# Side-chain substitutions in a minibinder against a bacterial NIPSNAP protein

The site on this bacterial NIPSNAP domain-containing protein poses a mixed chemical problem. Its helices and strands present aliphatic and aromatic side chains among charged and polar ones, so a binder has to cover greasy surface without stranding the groups that need water or a hydrogen-bond partner.

Target sequence: MIVVRNVFRLKFGKAKDALALWKEGREIARRTGSGGNMKAMTDLVGPFYTLVMEEEYPSLSDMEREMQSETGAEEWKGWYQKFVPLVESGYREVFTIVE

Starting minibinder, 69 residues: GIVLERFVNSQEDMFLRIYFPNPDDLKEAKELALAVSKTKSERIREMAFLGFVTGNLELLREAYKKAQQ

Predicted starting complex, target first:
């Protein structure tokens, strides 16, 4: 099991738009059968305008396969085109879950 | 492992512009990932995949060096 954590610093004033897009993305994921345990979190304390998205995969190979899936590709393309402009900067971390 | 070539050409690369904000770095990252995708070593391909998806250009360069050995 791995956890992929995306940490986004949103542009000033774009939090509501980004959260609305998160909800749209969750619905796309549900319809396309993407892993159903994706979470979003925002800053309670720390840098303002932080949006964290986490997703679990059984393995790195499963992550690679999911990211190359053509299922829902046009919907995901439209979603990315709306989401990326809301982000000032970001980074991704990948962890192994210790069982 | 899955072939990096398919991933480099996927629509999912739009997030990579966040993790590689300099367009020259993203171009280099794609070229390195494609080159490493040809190696027989699954471990080296996984190293490149992790570098590519995390915006770690140095990890990609290291994977490329290992693939040349």
């Amino acid at each position: 099991m791995i956890v992929v954590r995306n940490v986004f610093r949103l542009k000033f004033g774009k939090a509501k738009d980004a959260l609305a897009l998160w909800k749209e993305g969750r619905e796309i994921a549900r319809r396309t059968g993407s892993g159903g345990n994706m979470k979003a979190m925002t800053d309670l304390v720390g840098p303002f305008y932080t949006l964290v998205m986490e997703e679990e995969y059984p393995s790195l190979s499963d992550m690679e396969r999911e990211m190359q899936s053509e299922t829902g590709a046009e919907e995901w393309k439209g979603w990315y085109q709306k989401f990326v402009p809301l982000v000032e900067s970001g980074y991704r971390e990948v962890f192994t879950i210790v069982e | 492992g899955i072939v990096l070539e398919r991933f480099v050409n996927s629509q999912e690369d739009m997030f990579l512009r966040i993790y590689f904000p300099n367009p020259d770095d993203l171009k280099e990252a794609k070229e390195l990932a494609l080159a490493v995708s040809k190696t027989k070593s699954e471990r080296i391909r996984e190293m490149a995949f992790l570098g590519f998806v995390t915006g770690n250009l140095e990890l990609l360069r290291e994977a490329y060096k290992k693939a040349q050995q």

Every structure and outcome here is computed, and no binding has been measured.

## F7M and F49N

Combining F7M with F49N makes predicted binding weaker than in the starting design. Originally, both binder phenylalanines touch target Met67, and Phe49 also covers target Leu60, Met63 and Glu64. The mutant cannot be placed reliably. Lost aromatic surface is a plausible cause, though either substitution could be responsible.

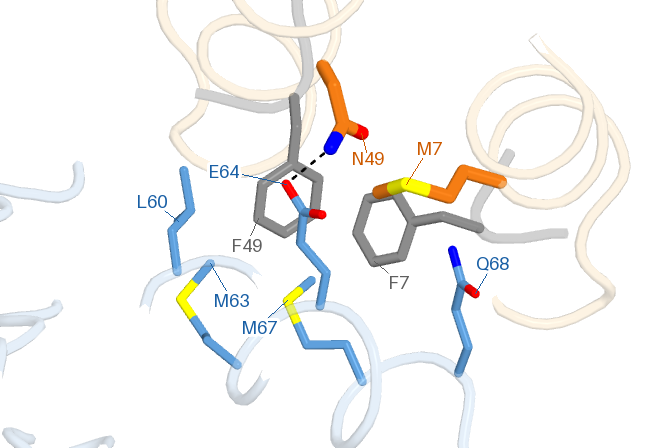
F49N and F7M near target Leu60, Met63, Glu64 and Met67, with old side chains gray, new ones orange and target residues blue. The close-ups each come from a single predicted structure, whose polar contacts are dashed; only those that persist from model to model count as bonds in the text.

## Y19Q and L50W

The Y19Q, L50W mutant is a poorer predicted binder. In the starting design, binder Tyr19 hydrogen-bonds to target Asn6 and lies against Phe8, Gly90, Tyr91 and Arg92, while binder Leu50 meets target Leu60 and Val94. Glutamine removes a ring and tryptophan adds bulk, but no dependable complex emerges to show which matters.

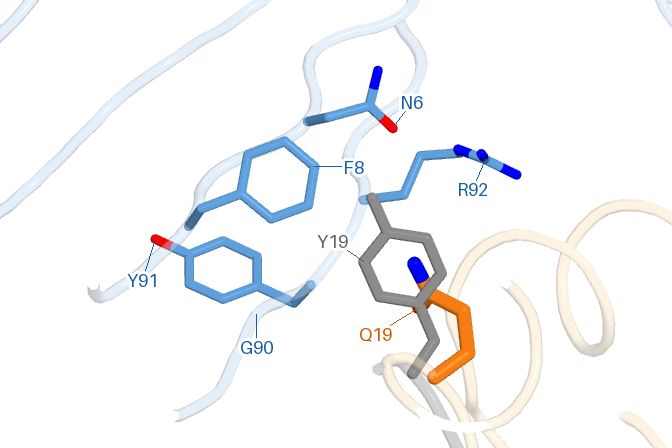
Y19Q beside target Asn6, Phe8, Tyr91 and Arg92.

## F15I

With F15I, the modelled interaction gets much stronger. Phe15, in the binder's second helix, touches target Phe8, Tyr80 and Phe83, whereas isoleucine keeps only Tyr80. Elsewhere, binder Ile2 gains target Leu60, binder Met14 gains target Val84, and the binder's Leu4 backbone hydrogen-bonds to target Glu64, although binder Gln11 leaves target Lys77. The smaller side chain may let the whole binder seat better. This mutant becomes the running best.

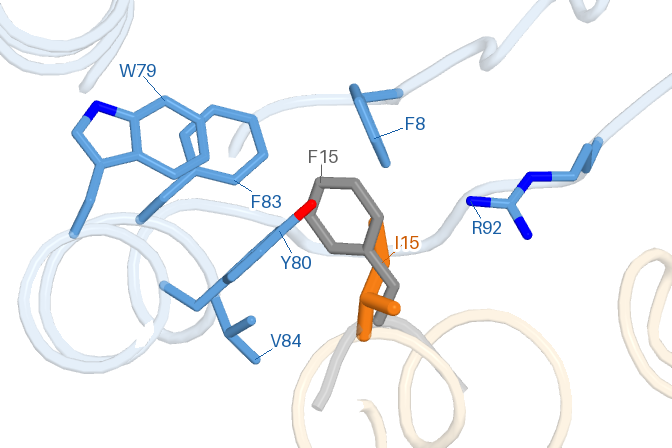
F15I among target Phe8, Tyr80, Phe83 and Val84.

## Y19F and V53D

Adding Y19F and V53D weakens predicted binding sharply. Phenylalanine lacks the hydroxyl that binder Tyr19 offers target Asn6. Val53, in the binder's fourth helix, rests against target Met63 and Met67, where aspartate would probably be costly to bury. Both explanations are inferences, since the mutant's position is uncertain.

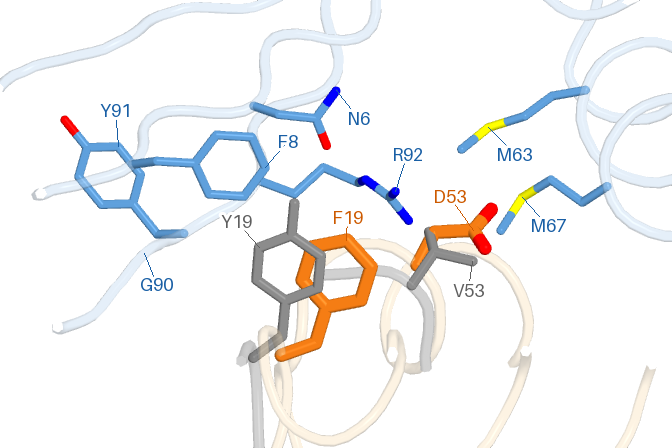
Y19F and V53D, laid onto the earlier design's pose, near target Asn6, Met63, Met67 and Arg92.

## L50G

The L50G mutant is predicted to bind more weakly. Leucine in the binder's fourth helix spans target Leu60 and Val94, and glycine makes no lasting contact. Removing that hydrophobic cover, and perhaps loosening the helix, would account for the loss.

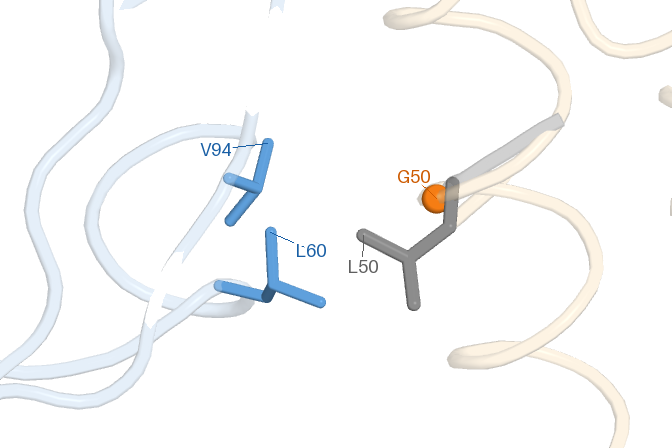
L50G opposite target Leu60 and Val94.

## E46A

E46A gives a poorer predicted binder. Binder Glu46, also in the fourth helix, leans on target Leu60, which alanine hardly reaches. Binder Glu12 loses target Met67 as well, though binder Tyr19 gains a hydrogen bond to target Arg92. The methylenes of Glu46 may be useful packing surface.

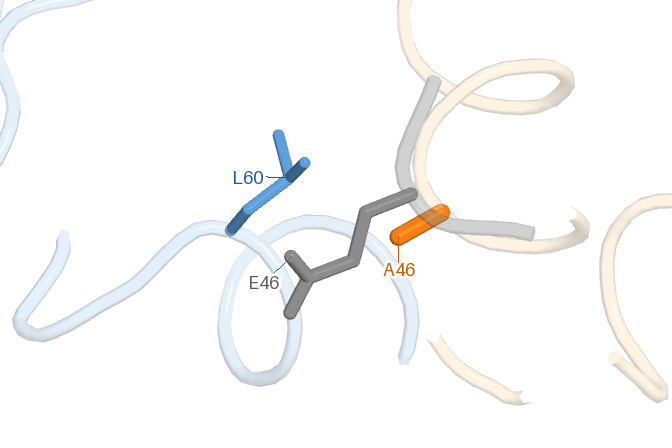
E46A next to target Leu60.

## S10T and I18M

Together, S10T and I18M make predicted binding stronger. Binder Ser10 has no persistent partner, and threonine only grazes target Gln68. Binder Ile18 touches target Phe8, Val84, Val87 and Gly90; methionine adds Tyr80 and Phe83 and makes a main-chain hydrogen bond with Gly90.

Binder Phe7 also gains target Glu64, binder Gln11 bonds to the target's Met67 backbone, and binder Glu12 trades target Met67 for a salt bridge with Lys77. Methionine's reach may help, but the substitutions cannot be separated. Both join F15I in the running best.

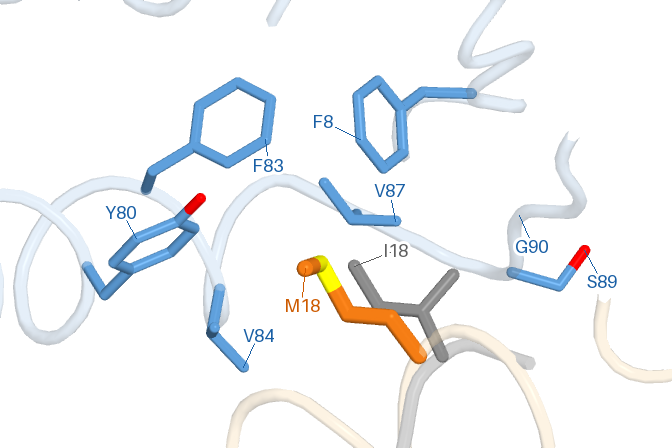
I18M among target Phe8, Tyr80, Phe83, Val84, Val87 and Gly90.

## V53M

With V53M, the modelled interaction gets much weaker. Methionine keeps target Met63 and the backbone hydrogen bond to target Arg92, while exchanging Met67 for packing against Arg92 and Val94. Farther off, binder Leu4 loses its bond to target Glu64, and the salt bridge to target Lys77 breaks. The longer side chain may nudge the binder out of position.

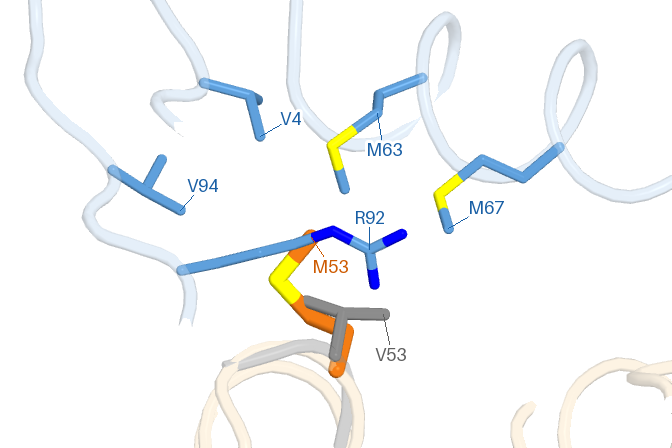
V53M near target Met63, Met67, Arg92 and Val94.

## Y19E and L50W

Pairing Y19E with L50W produces a far poorer predicted binder. In the running best, binder Tyr19 hydrogen-bonds to target Asn6 and Arg92, and binder Leu50 covers target Leu60 and Val94. The mutant has no trustworthy placement. A charge in place of the ring, an oversized indole, or both could be at fault.

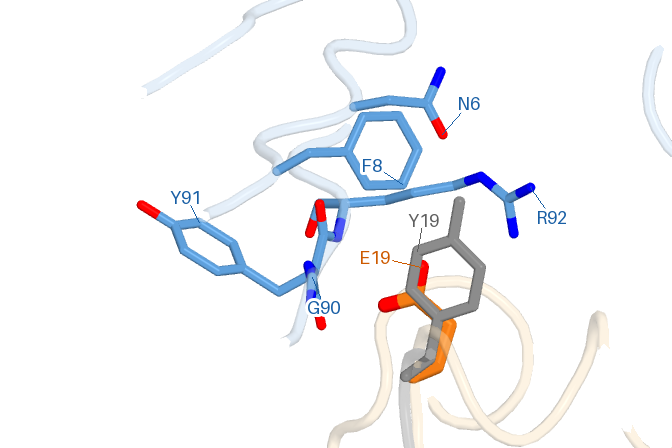
Y19E, laid onto the earlier design's pose, beside target Asn6, Phe8 and Arg92.

## R6E

R6E leaves predicted binding essentially unchanged. Arg6, in the binder's first helix, lies against target Gln68, which glutamate just brushes. Tolerance of a charge reversal suggests that this contact contributes little here. The running best keeps arginine.

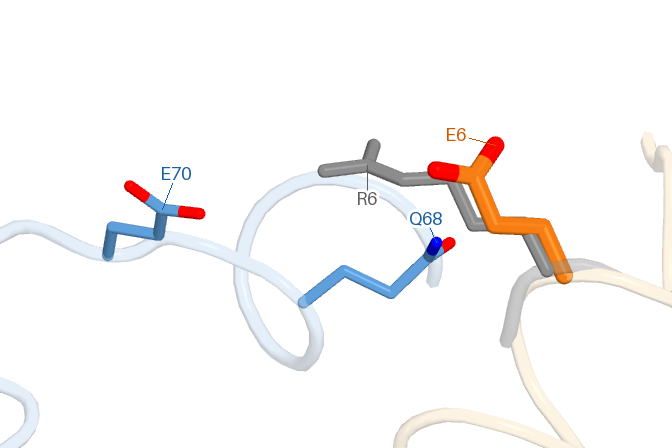
R6E near target Gln68 and Glu70.

## I2V and M18I

The I2V, M18I mutant is predicted to bind much more weakly. Binder Ile2 contacts target Leu60 and Glu64, but valine holds neither, and the backbone bonds from binder Val3 and Leu4 to target Glu64 disappear. Restoring binder Ile18 gives up target Tyr80, Phe83 and the hydrogen bond with Gly90. A loosened N-terminal loop is one possible cause, but neither substitution is isolated.

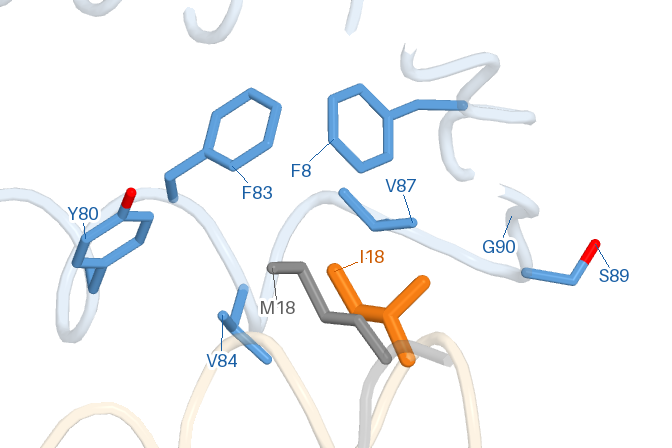
M18I facing target Phe8, Tyr80, Phe83 and Gly90.

## I2W and V53Y

Predicted binding is much weaker with I2W and V53Y. At binder position 2, tryptophan abandons target Leu60 and Glu64 for Gln68. Binder Tyr53 keeps valine's partners and adds packing against target Val4, Arg92 and Val94, yet the N-terminal backbone bonds to target Glu64 are again lost. The extra bulk seems to gain local contact at the expense of overall fit.

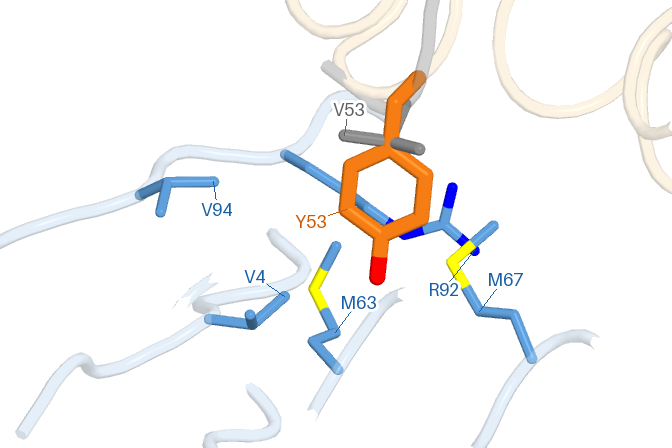
V53Y among target Val4, Met63, Met67, Arg92 and Val94.

## V3F and M18I

The V3F, M18I mutant is predicted to bind more tightly. Binder Phe3 makes the same backbone bond to target Glu64 as valine, and binder Ile18 retains only target Phe8 and Gly90. Binder Arg6 gains a salt bridge with target Glu70, while binder Tyr19 loses target Phe8 and its hydrogen bond to Arg92.

These contacts do not readily explain the gain. M18I has now accompanied both a loss and a gain, which suggests that its partner substitution matters. This mutant becomes the running best.

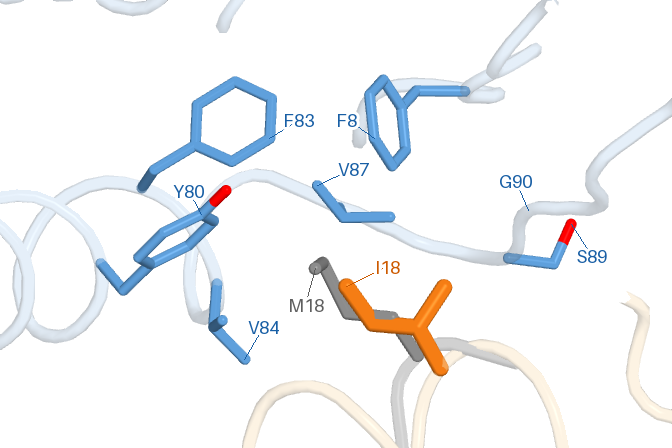
M18I near target Phe8, Val84, Val87 and Gly90.

## F3I and Q11S

With F3I and Q11S, the modelled interaction gets far weaker. Binder residue 3 keeps its backbone bond to target Glu64. Binder Gln11 hydrogen-bonds to the target's Met67 backbone, whereas serine sits against target Trp76 and Tyr80. Binder Phe7 also loses target Glu64 and its bond to Gln68. Serine may be too short to tether this loop, though the lost ring could matter too.

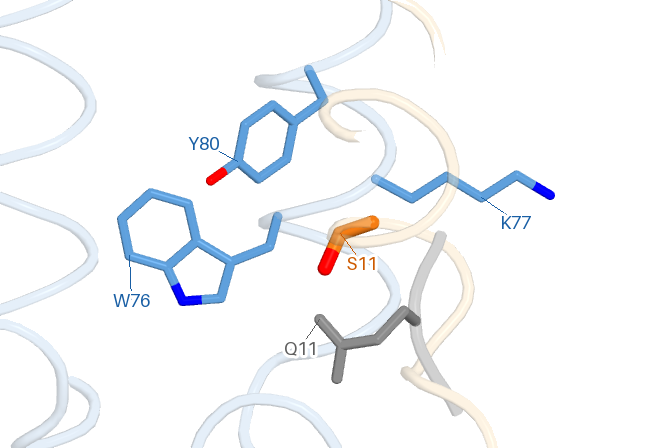
Q11S, with the old binder laid onto the new pose, beside target Trp76, Lys77 and Tyr80.

## Y19W and E46Y

Y19W plus E46Y makes a much poorer predicted binder. Binder Trp19 still covers the target's strands but lacks tyrosine's hydrogen bond to target Asn6. Binder Tyr46 keeps target Leu60, adds Ser61 and bonds to Glu64. Meanwhile binder Gly1, Ile2 and Phe7 lose contacts with those same residues, so Tyr46 may be competing with the binder's own N-terminal segment.

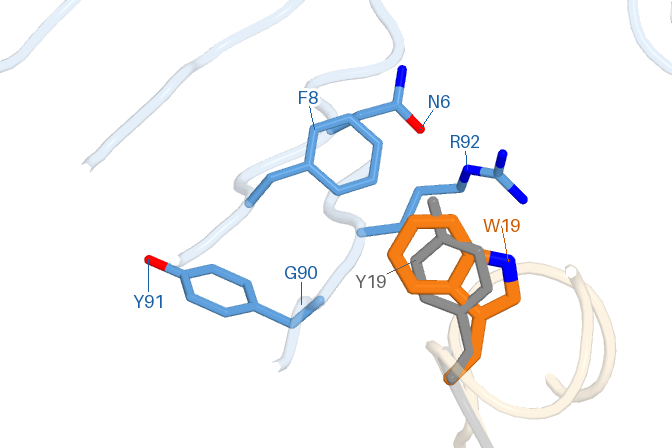
Y19W against target Asn6, Phe8, Gly90, Tyr91 and Arg92.

## F7Y

F7Y alone weakens predicted binding greatly. Binder Phe7 contacts target Glu64, Met67 and Gln68, and its backbone hydrogen-bonds to Gln68. Tyrosine loses both that bond and the Glu64 contact. The added hydroxyl presumably lacks room or a polar partner.

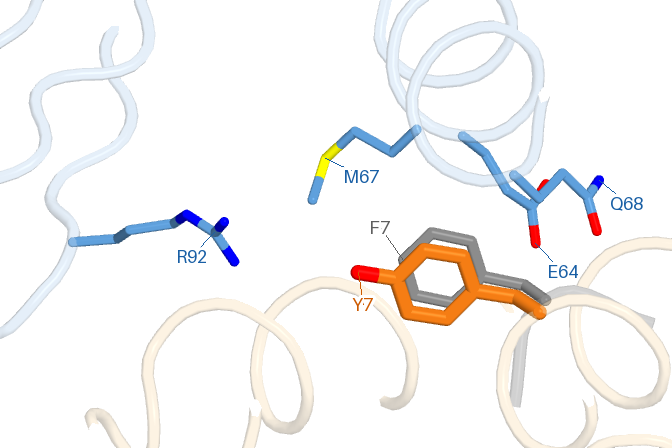
F7Y near target Glu64, Met67, Gln68 and Arg92.

## E46Y and T54Y

The E46Y, T54Y mutant is predicted to bind far more weakly. In the running best, binder Glu46 meets target Leu60 and binder Thr54 meets target Arg92. Two large rings may crowd this face of the fourth helix, but the modelled complex is too uncertain to tell.

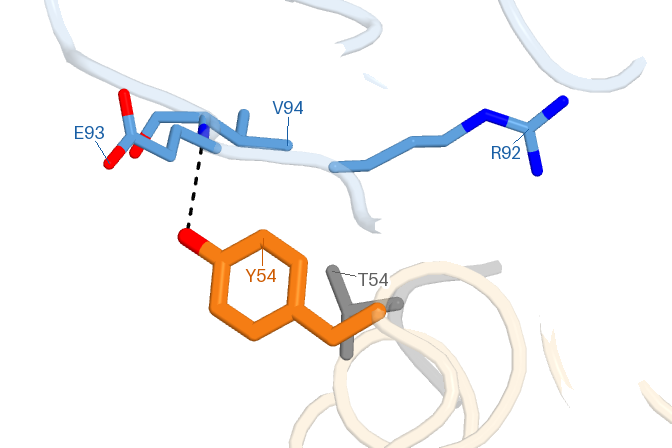
T54Y beside target Arg92, Glu93 and Val94.

## V3F, S10T and F15I together

The best design overall carries V3F, S10T and F15I, with position 18 back at isoleucine. It is predicted to bind much more tightly than the starting design, through a confidently modelled interface.

Final sequence: GIFLERFVNTQEDMILRIYFPNPDDLKEAKELALAVSKTKSERIREMAFLGFVTGNLELLREAYKKAQQ

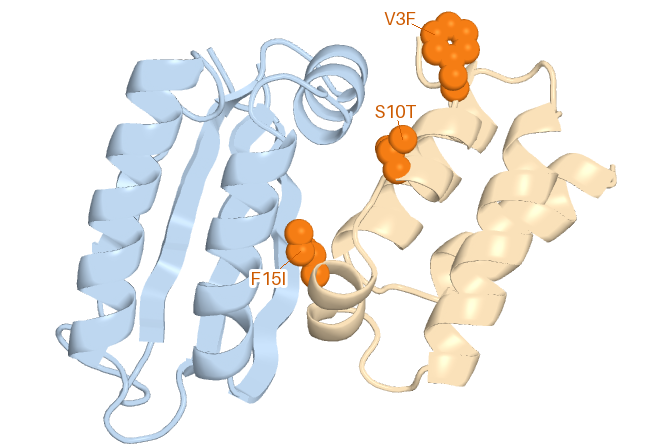
The whole final complex, with the target pale blue, the binder pale orange and side chains that differ from the start as orange spheres.

The predictions favor a binder whose N-terminal segment follows the target helix bearing Leu60, Glu64, Met67 and Gln68. On the binder, that means isoleucine at 2, backbone hydrogen bonds from 3 and 4, and phenylalanine rather than tyrosine at 7. Phe3, Thr10 and Gln11 belong to the favored combination, although none is tested alone, and position 6 tolerates a charge reversal where tried.

In the binder's second helix, isoleucine clearly beats phenylalanine at 15, and 18 can be isoleucine or methionine depending on context. Tyr19 offers a ring to the target's strands and a hydroxyl to target Asn6. Every mutant replacing it fares worse, though each carries a second substitution.

In the binder's fourth helix, the predictions favor keeping Glu46, Phe49 and Leu50 over target Leu60, with compact Val53 and Thr54 near target Met63 and Arg92. They argue against trimming binder positions 46 and 50, enlarging 53 or adding aromatic bulk along this face. Above all, they disfavor extra local contact that loosens the binder's hold around target Glu64.